# A nanobody against a CGNR zinc finger protein

A single tryptophan stood out in the binding site on this target, a zinc finger CGNR domain-containing protein from Actinomycetes. It lay in a helix next to an arginine, on a surface mixing leucines with acidic side chains.

Target sequence: MTTPIEVMPVAELVDLVNRWGTLPSELDGRRPAAGDHPLRALADELHPVFAASDDGTRATLVTGLLKAAGVRPALADRGGALHDSWTVEDPDQSARASAALTLRHHLAEHPGRIGVCADQQCADVYVDASPAGRRRFCCITCQNRSRAAAFRRRKQMG

Starting nanobody: EVQLVESGGGLVQPGGSLRLSCAASGRSISTLVMAWYRQAPGKGRELVAGILYTIYKDYADSVKGRFTISRDNAKNTLYLQMNSLRPEDTAVYYCAALDLDGFGGDFEDLINADYWGQGTLVTVSS

In silico complex, binder last:
């Protein structure tokens, strides 16, 4: 029996990686060094896609996740209308499949529009929806912290 | 401050279907982990199904394959589709919610959730 895959909104994917991922959570110091959250392994598999320096590497990583999850294309009939759908045989792979499909769609539509925060005290991932595609920080707080640190370094050198 | 209101309960014959709704207000359900619990007469509350995000779901063994949990962030509503209902599914069904930050990965822990609905009665009788 195959399981249809619900594709998650990209905002949920970003929250999943940042909330449960080892680097985002531990670098920020926000969460205790608690035991294994079931989504931590998935979050840590996804973080390298955001961290990759080029879309070729991202494509390789996303393709690997799709293969590992066993994602298969299908057609679904809903009320007499056919729709593209995706399935997995192992229900335990549904979250990985959904995440990989979300990244596949996003990267195909918006090449280069993901990244990891440039602040040295942060490892959060982001999606770049800005018009110029020049986002480098996950949030304004990290941007302000990074600018303040850079100003201090210049003052000490100058 | 989250308010949860269940609806959709009722009397149904064995083999029938019902869809429960839990309308949330006060906060977006996108910031919450949510679950359905049920309490049969003379028994304690038990987890039926839990959901985190759109896709991370788990079910009690007794309902796997028959019940489907889902949510609609735009309507701020949690759902439980119950198919192939049996007399042992007779219970008051409760919606529960917990902050994402407090969730340790086990939906059984939502027995201690911060927010609960009033419950909706489901009776499965021939």
């Amino acid at each position: 029996m195959t399981t249809p895959i619900e594709v998650m909104p990209v905002a949920e994917l970003v929250d999943l990686v940042n909330r449960w991922g080892t680097l985002p959570s531990e670098l920020d110091g926000r969460r205790p060094a608690a035991g294994d959250h079931p989504l931590r392994a998935l979050a840590d598999e996804l973080h390298p896609v955001f961290a990759a320096s080029d879309d070729g590497t991202r494509a390789t990583l996303v393709t690997g996740l799709l293969k590992a999850a066993g994602v298969r294309p299908a057609l679904a009939d809903r009320g007499g209308a056919l729709h593209d759908s995706w399935t997995v045989e192992d229900p335990d792979q549904s979250a990985r499949a959904s995440a990989a499909l979300t990244l596949r769609h996003h990267l195909a539509e918006h090449p280069g529009r993901i990244g990891v925060c440039a602040d040295q005290q942060c490892a959060d991932v982001y999606v770049d929806a800005s018009p110029a595609g020049r986002r480098r920080f996950c949030c304004i707080t990290c941007q302000n912290r990074s600018r303040a640190a850079a100003f201090r370094r210049r003052k000490q050198m100058g | 401050e989250v308010q949860l209101v269940e609806s959709g309960g009722g009397l149904v014959q064995p083999g029938g279907s019902l869809r429960l709704s839990c309308a949330a207000s006060g906060r977006s359900i996108s910031t919450l982990v949510m679950a359905w619990y049920r309490q049969a007469p003379g028994k304690g509350r038990e987890l039926v199904a839990g959901i985190l995000y759109t896709i991370y779901k788990d079910y009690a063994d007794s309902v796997k394959g028959r019940f489907t949990i889902s949510r609609d962030n735009a309507k701020n509503t949690l759902y439980l589709q119950m198919n192939s209902l049996r007399p042992e599914d007779t219970a008051v069904y409760y919606c529960a919610a917990l902050d994402l930050d407090g969730f340790g990965g086990d939906f059984e822990d939502l027995i201690n959730a911060d927010y609960w609905g009033q419950g909706t009665l489901v009776t499965v009788s021939s």

All structures and binding outcomes here came from calculation rather than experiment. Numbering runs sequentially along each chain, not by an antibody scheme.

At the start, the nanobody's CDR2 loop supplied most of the interface. Its CDR3 reached target Arg19, while framework residues Arg71 and Asn73 engaged target Glu12.

## Round 1: Positions 52 and 55

Two CDR2 substitutions came together: leucine 52 to isoleucine and isoleucine 55 to valine. Leu52 had rested on target Leu39, and Ile55 on target Glu6, Met8, Ala95 and Ser98.

Predicted binding was stronger, and both were carried forward. Ile52 kept its contact, while Val55 gave up only target Met8, which binder Thr54 picked up. The smaller valine may have let the loop settle, but neither substitution could be credited alone.

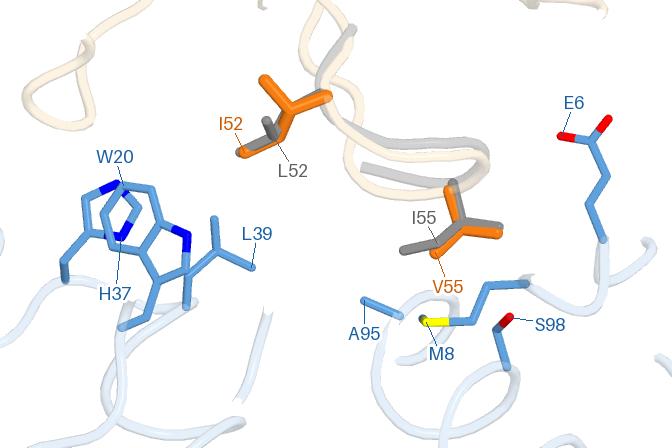
Leucine 52 to isoleucine and isoleucine 55 to valine near target Met8, Leu39 and Ala95, with old side chains gray, new ones orange and target residues blue. In every panel, a dashed line is a polar contact in that particular model; a bond that most other predictions lack is treated as absent in the text.

## Round 2: Position 53

Tyrosine 53 to phenylalanine removed a hydroxyl from CDR2. The tyrosine had lain against target Glu12, Asp15 and Leu16, hydrogen bonding to Asp15.

The variant scored far below the best design so far and could not be placed reliably on the target. Since the ring remained, the hydroxyl's bond to the carboxylate was probably an important anchor.

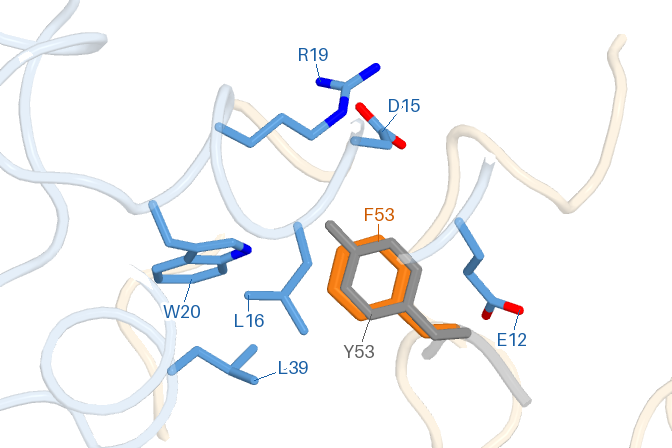
Tyrosine 53 to phenylalanine beside target Glu12, Asp15 and Leu16.

## Round 3: Position 53

Tyrosine 53 to arginine put a positive charge where the ring had met target Leu16 and the acidic Glu12 and Asp15.

It ranked far worse, with no dependable binding geometry. Charge complementarity apparently could not replace a rigid ring with a well-placed hydroxyl.

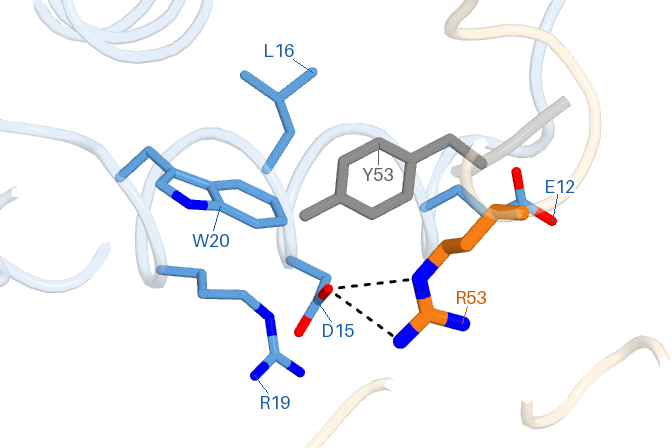
Tyrosine 53 to arginine near target Glu12, Asp15 and Arg19.

## Round 4: Position 54

Next in CDR2 came threonine 54 to valine. The threonine had touched target Glu6 and Met8, and hydrogen bonded to target Glu12 through both backbone and side chain.

The substitution was predicted to be roughly neutral and was not kept. Valine preserved the packing and the backbone bond, suggesting that this hydroxyl contributed little.

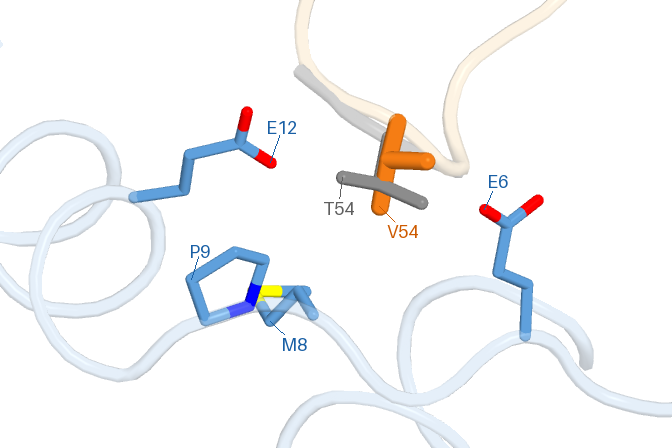
Threonine 54 to valine with target Glu6, Met8 and Glu12.

## Round 5: Position 101

In CDR3, aspartate 101 to serine replaced the salt bridge partner of target Arg19.

This ranked better and became the best design so far. Serine only grazed the arginine. Binder Tyr53 gained packing against target Trp20 and Leu39, while binder Thr54 drew away from target Glu6 and Met8. An exposed salt bridge often barely repays the cost of shedding water, and releasing this one may have let the tyrosine seat more fully.

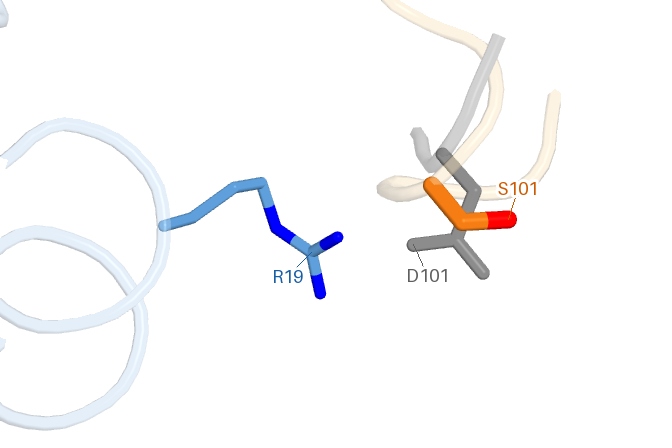
Aspartate 101 to serine opposite target Arg19.

## Round 6: Positions 54 and 105

Threonine 54 to histidine was paired with glycine 105 to serine in CDR3. Thr54 had hydrogen bonded to target Glu12, and the Gly105 backbone to target His37.

Predicted binding was much weaker. His54 reached target Pro9 and still bonded to Glu12, though no longer through its backbone; Ser105 kept its backbone bond and added packing on His37. Extra bulk at either position may have strained the fit, but the contacts did not settle which.

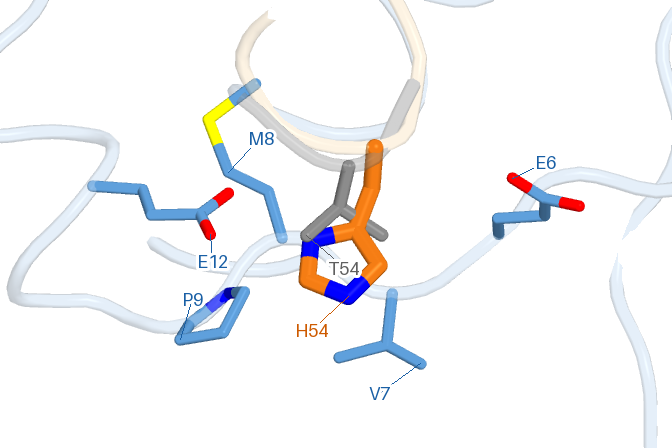
Threonine 54 to histidine near target Pro9 and Glu12.

## Round 7: Positions 53 and 100

Tyrosine 53 to arginine returned, alongside leucine 100 to lysine in CDR3. By now Tyr53 contacted target Glu12, Asp15, Leu16, Trp20 and Leu39, while Leu100 leaned on target Arg19.

The pair was predicted to be strongly deleterious, and no trustworthy complex emerged. The arginine had done as much alone, so the lysine's effect remained unknown.

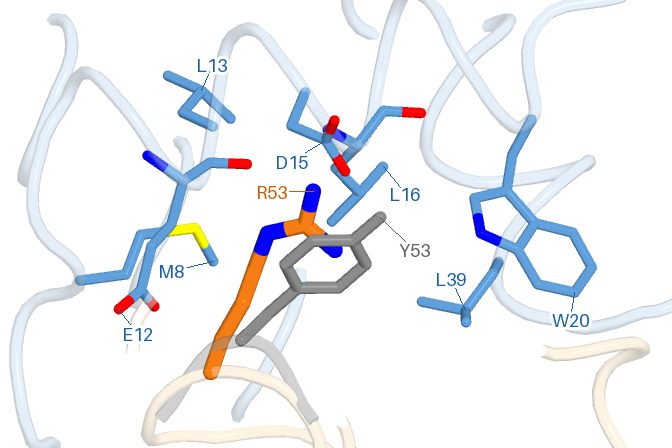
Tyrosine 53 to arginine, laid onto the earlier design's pose, with target Asp15, Leu16 and Trp20.

## Round 8: Position 53

Tyrosine 53 to lysine offered an amine to target Asp15, the tyrosine's hydrogen bond partner.

Lysine scored far below tyrosine and left the binding mode uncertain. A flexible chain presumably could not reproduce the ring's broad contact with target Leu16, Trp20 and Leu39.

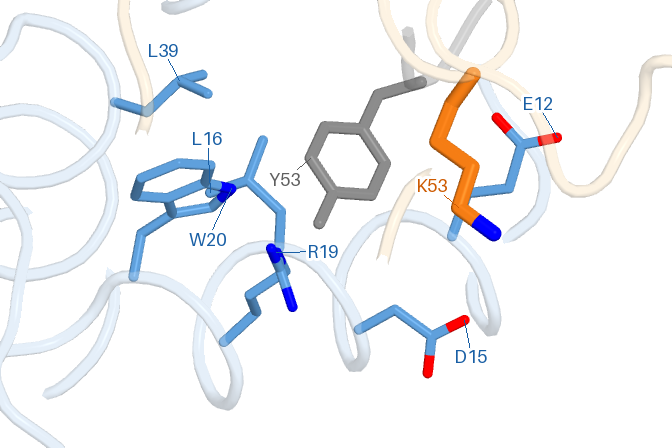
Tyrosine 53 to lysine among target Asp15, Leu16, Trp20 and Leu39.

## Round 9: Positions 53 and 103

This round combined tyrosine 53 to isoleucine with phenylalanine 103 to tryptophan in CDR3. Both original rings had touched target Trp20.

The combination ranked far worse, without a credible docked structure. Isoleucine lacks both ring and hydroxyl, which was probably enough, although the larger Trp103 could have contributed.

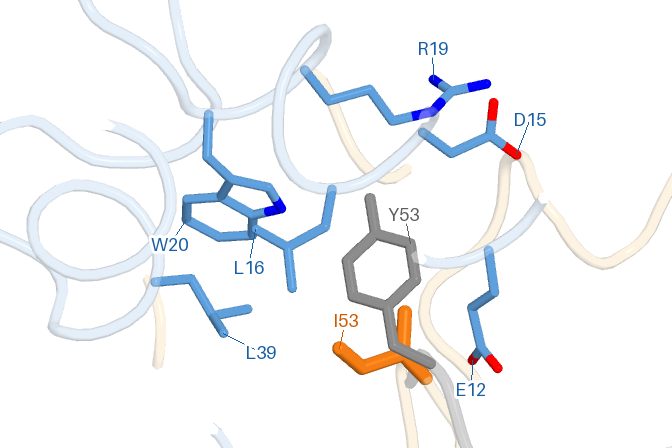
Tyrosine 53 to isoleucine beside target Asp15, Leu16 and Trp20.

## Round 10: Positions 53 and 100

Tyrosine 53 to aspartate came with leucine 100 to valine, altering the residues that had met target Asp15 and Arg19, respectively.

Predicted binding was far weaker, and the nanobody's placement was unresolved. A carboxylate near target Glu12 and Asp15 likely added repulsion to the loss of the ring. The valine's share could not be separated.

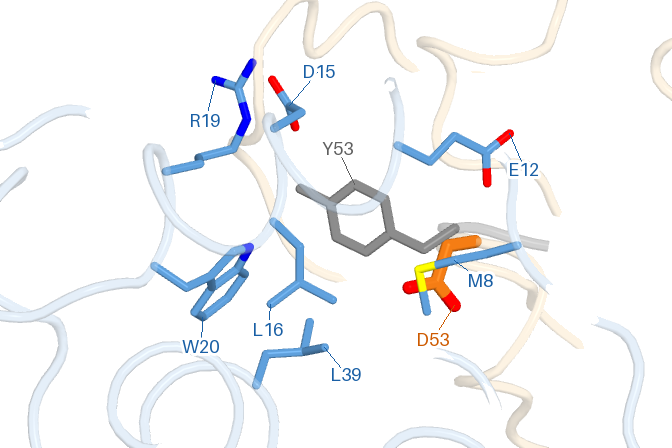
Tyrosine 53 to aspartate, superimposed on the earlier design's pose, near target Glu12 and Asp15.

## Round 11: Position 55

Valine 55 to phenylalanine enlarged a side chain that had sat against target Glu6, Ala95 and Ser98.

It scored well below the best design so far, by a large margin. Phe55 traded target Glu6 for Met8 and Leu16. Its neighbours gained contacts, including a bond from binder Tyr53 to the target Leu16 backbone, but Tyr53 lost target Trp20 and Leu39, and binder Tyr56 lost target His37. The bulky ring seemed to displace the loop.

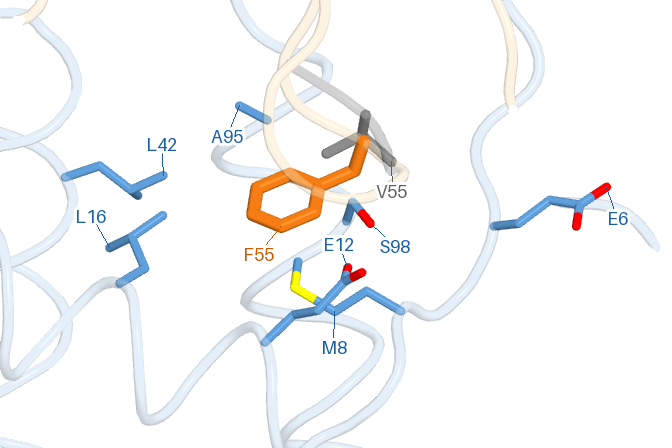
Valine 55 to phenylalanine among target Met8, Leu16, Ala95 and Ser98.

## Round 12: Position 103

Phenylalanine 103 to isoleucine exchanged the ring resting on target Trp20 for a branched aliphatic group.

The substitution was predicted to be highly deleterious. Ile103 still touched the tryptophan, and binder Ile52 and Thr54 even gained packing, so the contacts alone did not explain the drop. Perhaps ring against ring was the better fit.

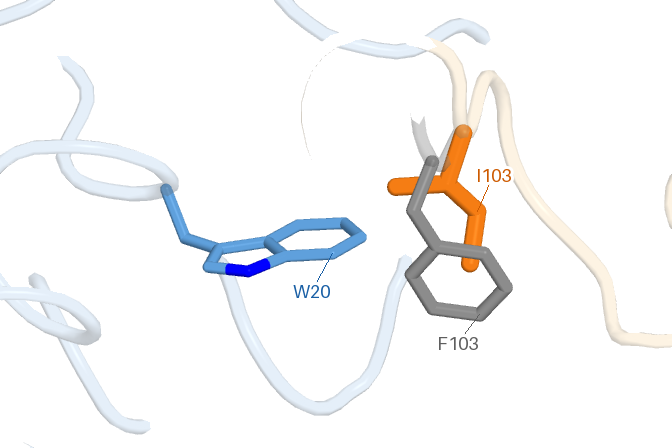
Phenylalanine 103 to isoleucine against target Trp20.

## Round 13: Position 56

Tyrosine 56 to histidine altered a CDR2 ring that had spanned target His37, Pro38 and Leu39.

The variant ranked worse. His56 retained only Leu39, and binder Asn73 lost its bond to target Glu12, although binder Thr54 and Val55 added packing. The smaller, more polar ring probably covered this patch less well.

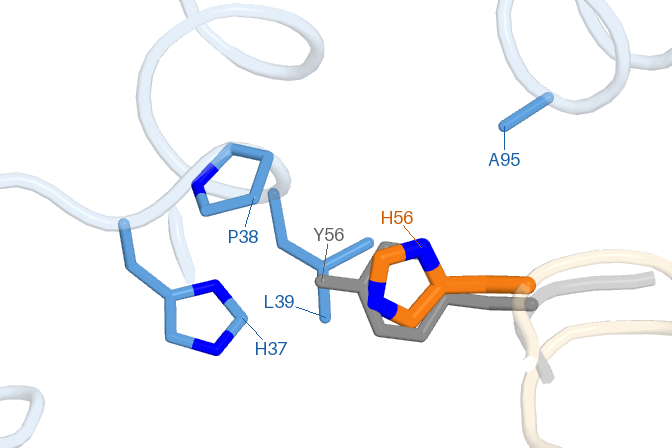
Tyrosine 56 to histidine beside target His37, Pro38 and Leu39.

## Round 14: Positions 100 and 105

Leucine 100 to tryptophan accompanied glycine 105 to threonine. Leu100 had lain along target Arg19, and the Gly105 backbone had bonded to target His37.

Together they made predicted binding much weaker. Both contacts survived and Trp100 also reached target Trp20, leaving no obvious cause. Threonine may have disfavored a backbone shape available to glycine, consistent with round 6, but position 105 was never changed alone.

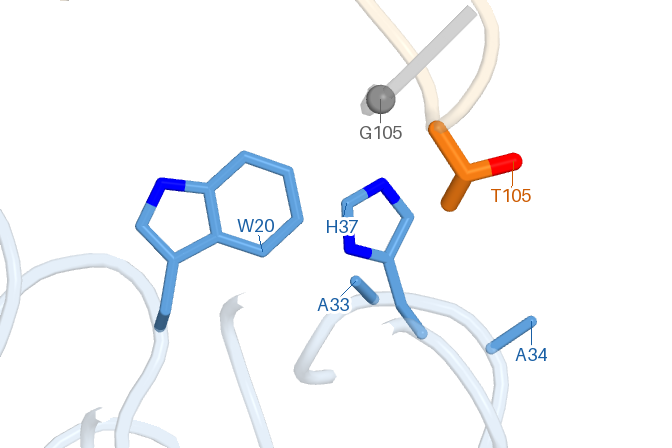
Glycine 105 to threonine near target Trp20, Ala33 and His37.

## Round 15: Position 54

Threonine 54 to glycine removed the side chain from a residue whose hydroxyl and backbone had both bonded to target Glu12.

The substitution was predicted to be beneficial and was kept. Gly54 lost those bonds and merely brushed target Glu6. With valine neutral here earlier, the gain plausibly came from backbone freedom or from shedding a branched side chain.

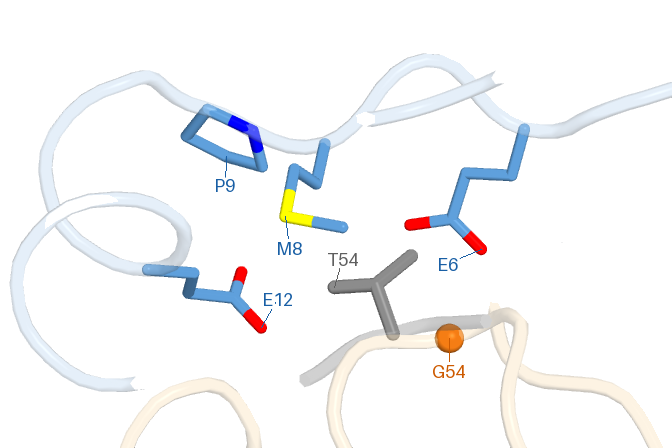
Threonine 54 to glycine with target Glu6, Met8 and Glu12.

## What the target wants from a binder

The best design overall carried Ile52, Gly54, Val55 and Ser101. It ranked far better than the start, with a confidently predicted interface.

Final nanobody: EVQLVESGGGLVQPGGSLRLSCAASGRSISTLVMAWYRQAPGKGRELVAGIIYGVYKDYADSVKGRFTISRDNAKNTLYLQMNSLRPEDTAVYYCAALDLSGFGGDFEDLINADYWGQGTLVTVSS

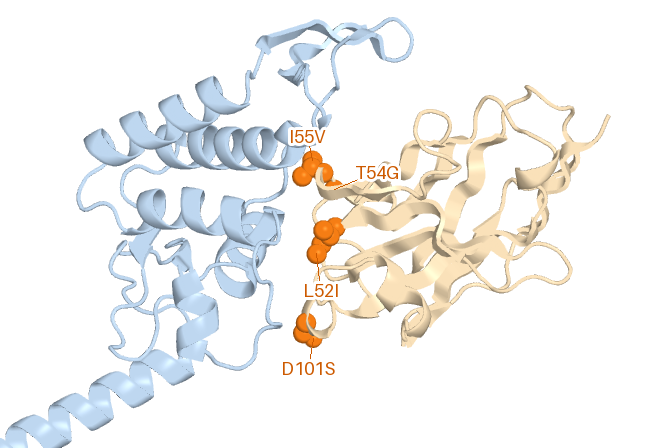
The final complex, with the target pale blue, the binder pale orange and side chains that differ from the start as orange spheres.

The predictions favored an interface built on three binder rings. Tyr53 lay among target Met8, Glu12, Leu16, Trp20 and Leu39 with its hydroxyl on Asp15, and every variant lacking it ranked far worse. Phe103 suited target Trp20 much better than isoleucine, and Tyr56 covered target His37 to Leu39 better than histidine. In support, binder Arg71 formed salt bridges to target Glu6 and Glu12, binder Asn73 bonded to target Glu12, and the binder's Gly105 backbone held target His37.

Around those rings, the predictions favored small binder residues: glycine at 54, valine at 55 against the target helix bearing Ala95 and Ser98, and serine at 101. They disfavored charge at 53, a bulky ring at 55 and, less certainly, any side chain at 105. Extra contacts did not reliably strengthen predicted binding, and polar bonds at 54 and 101 could be given up.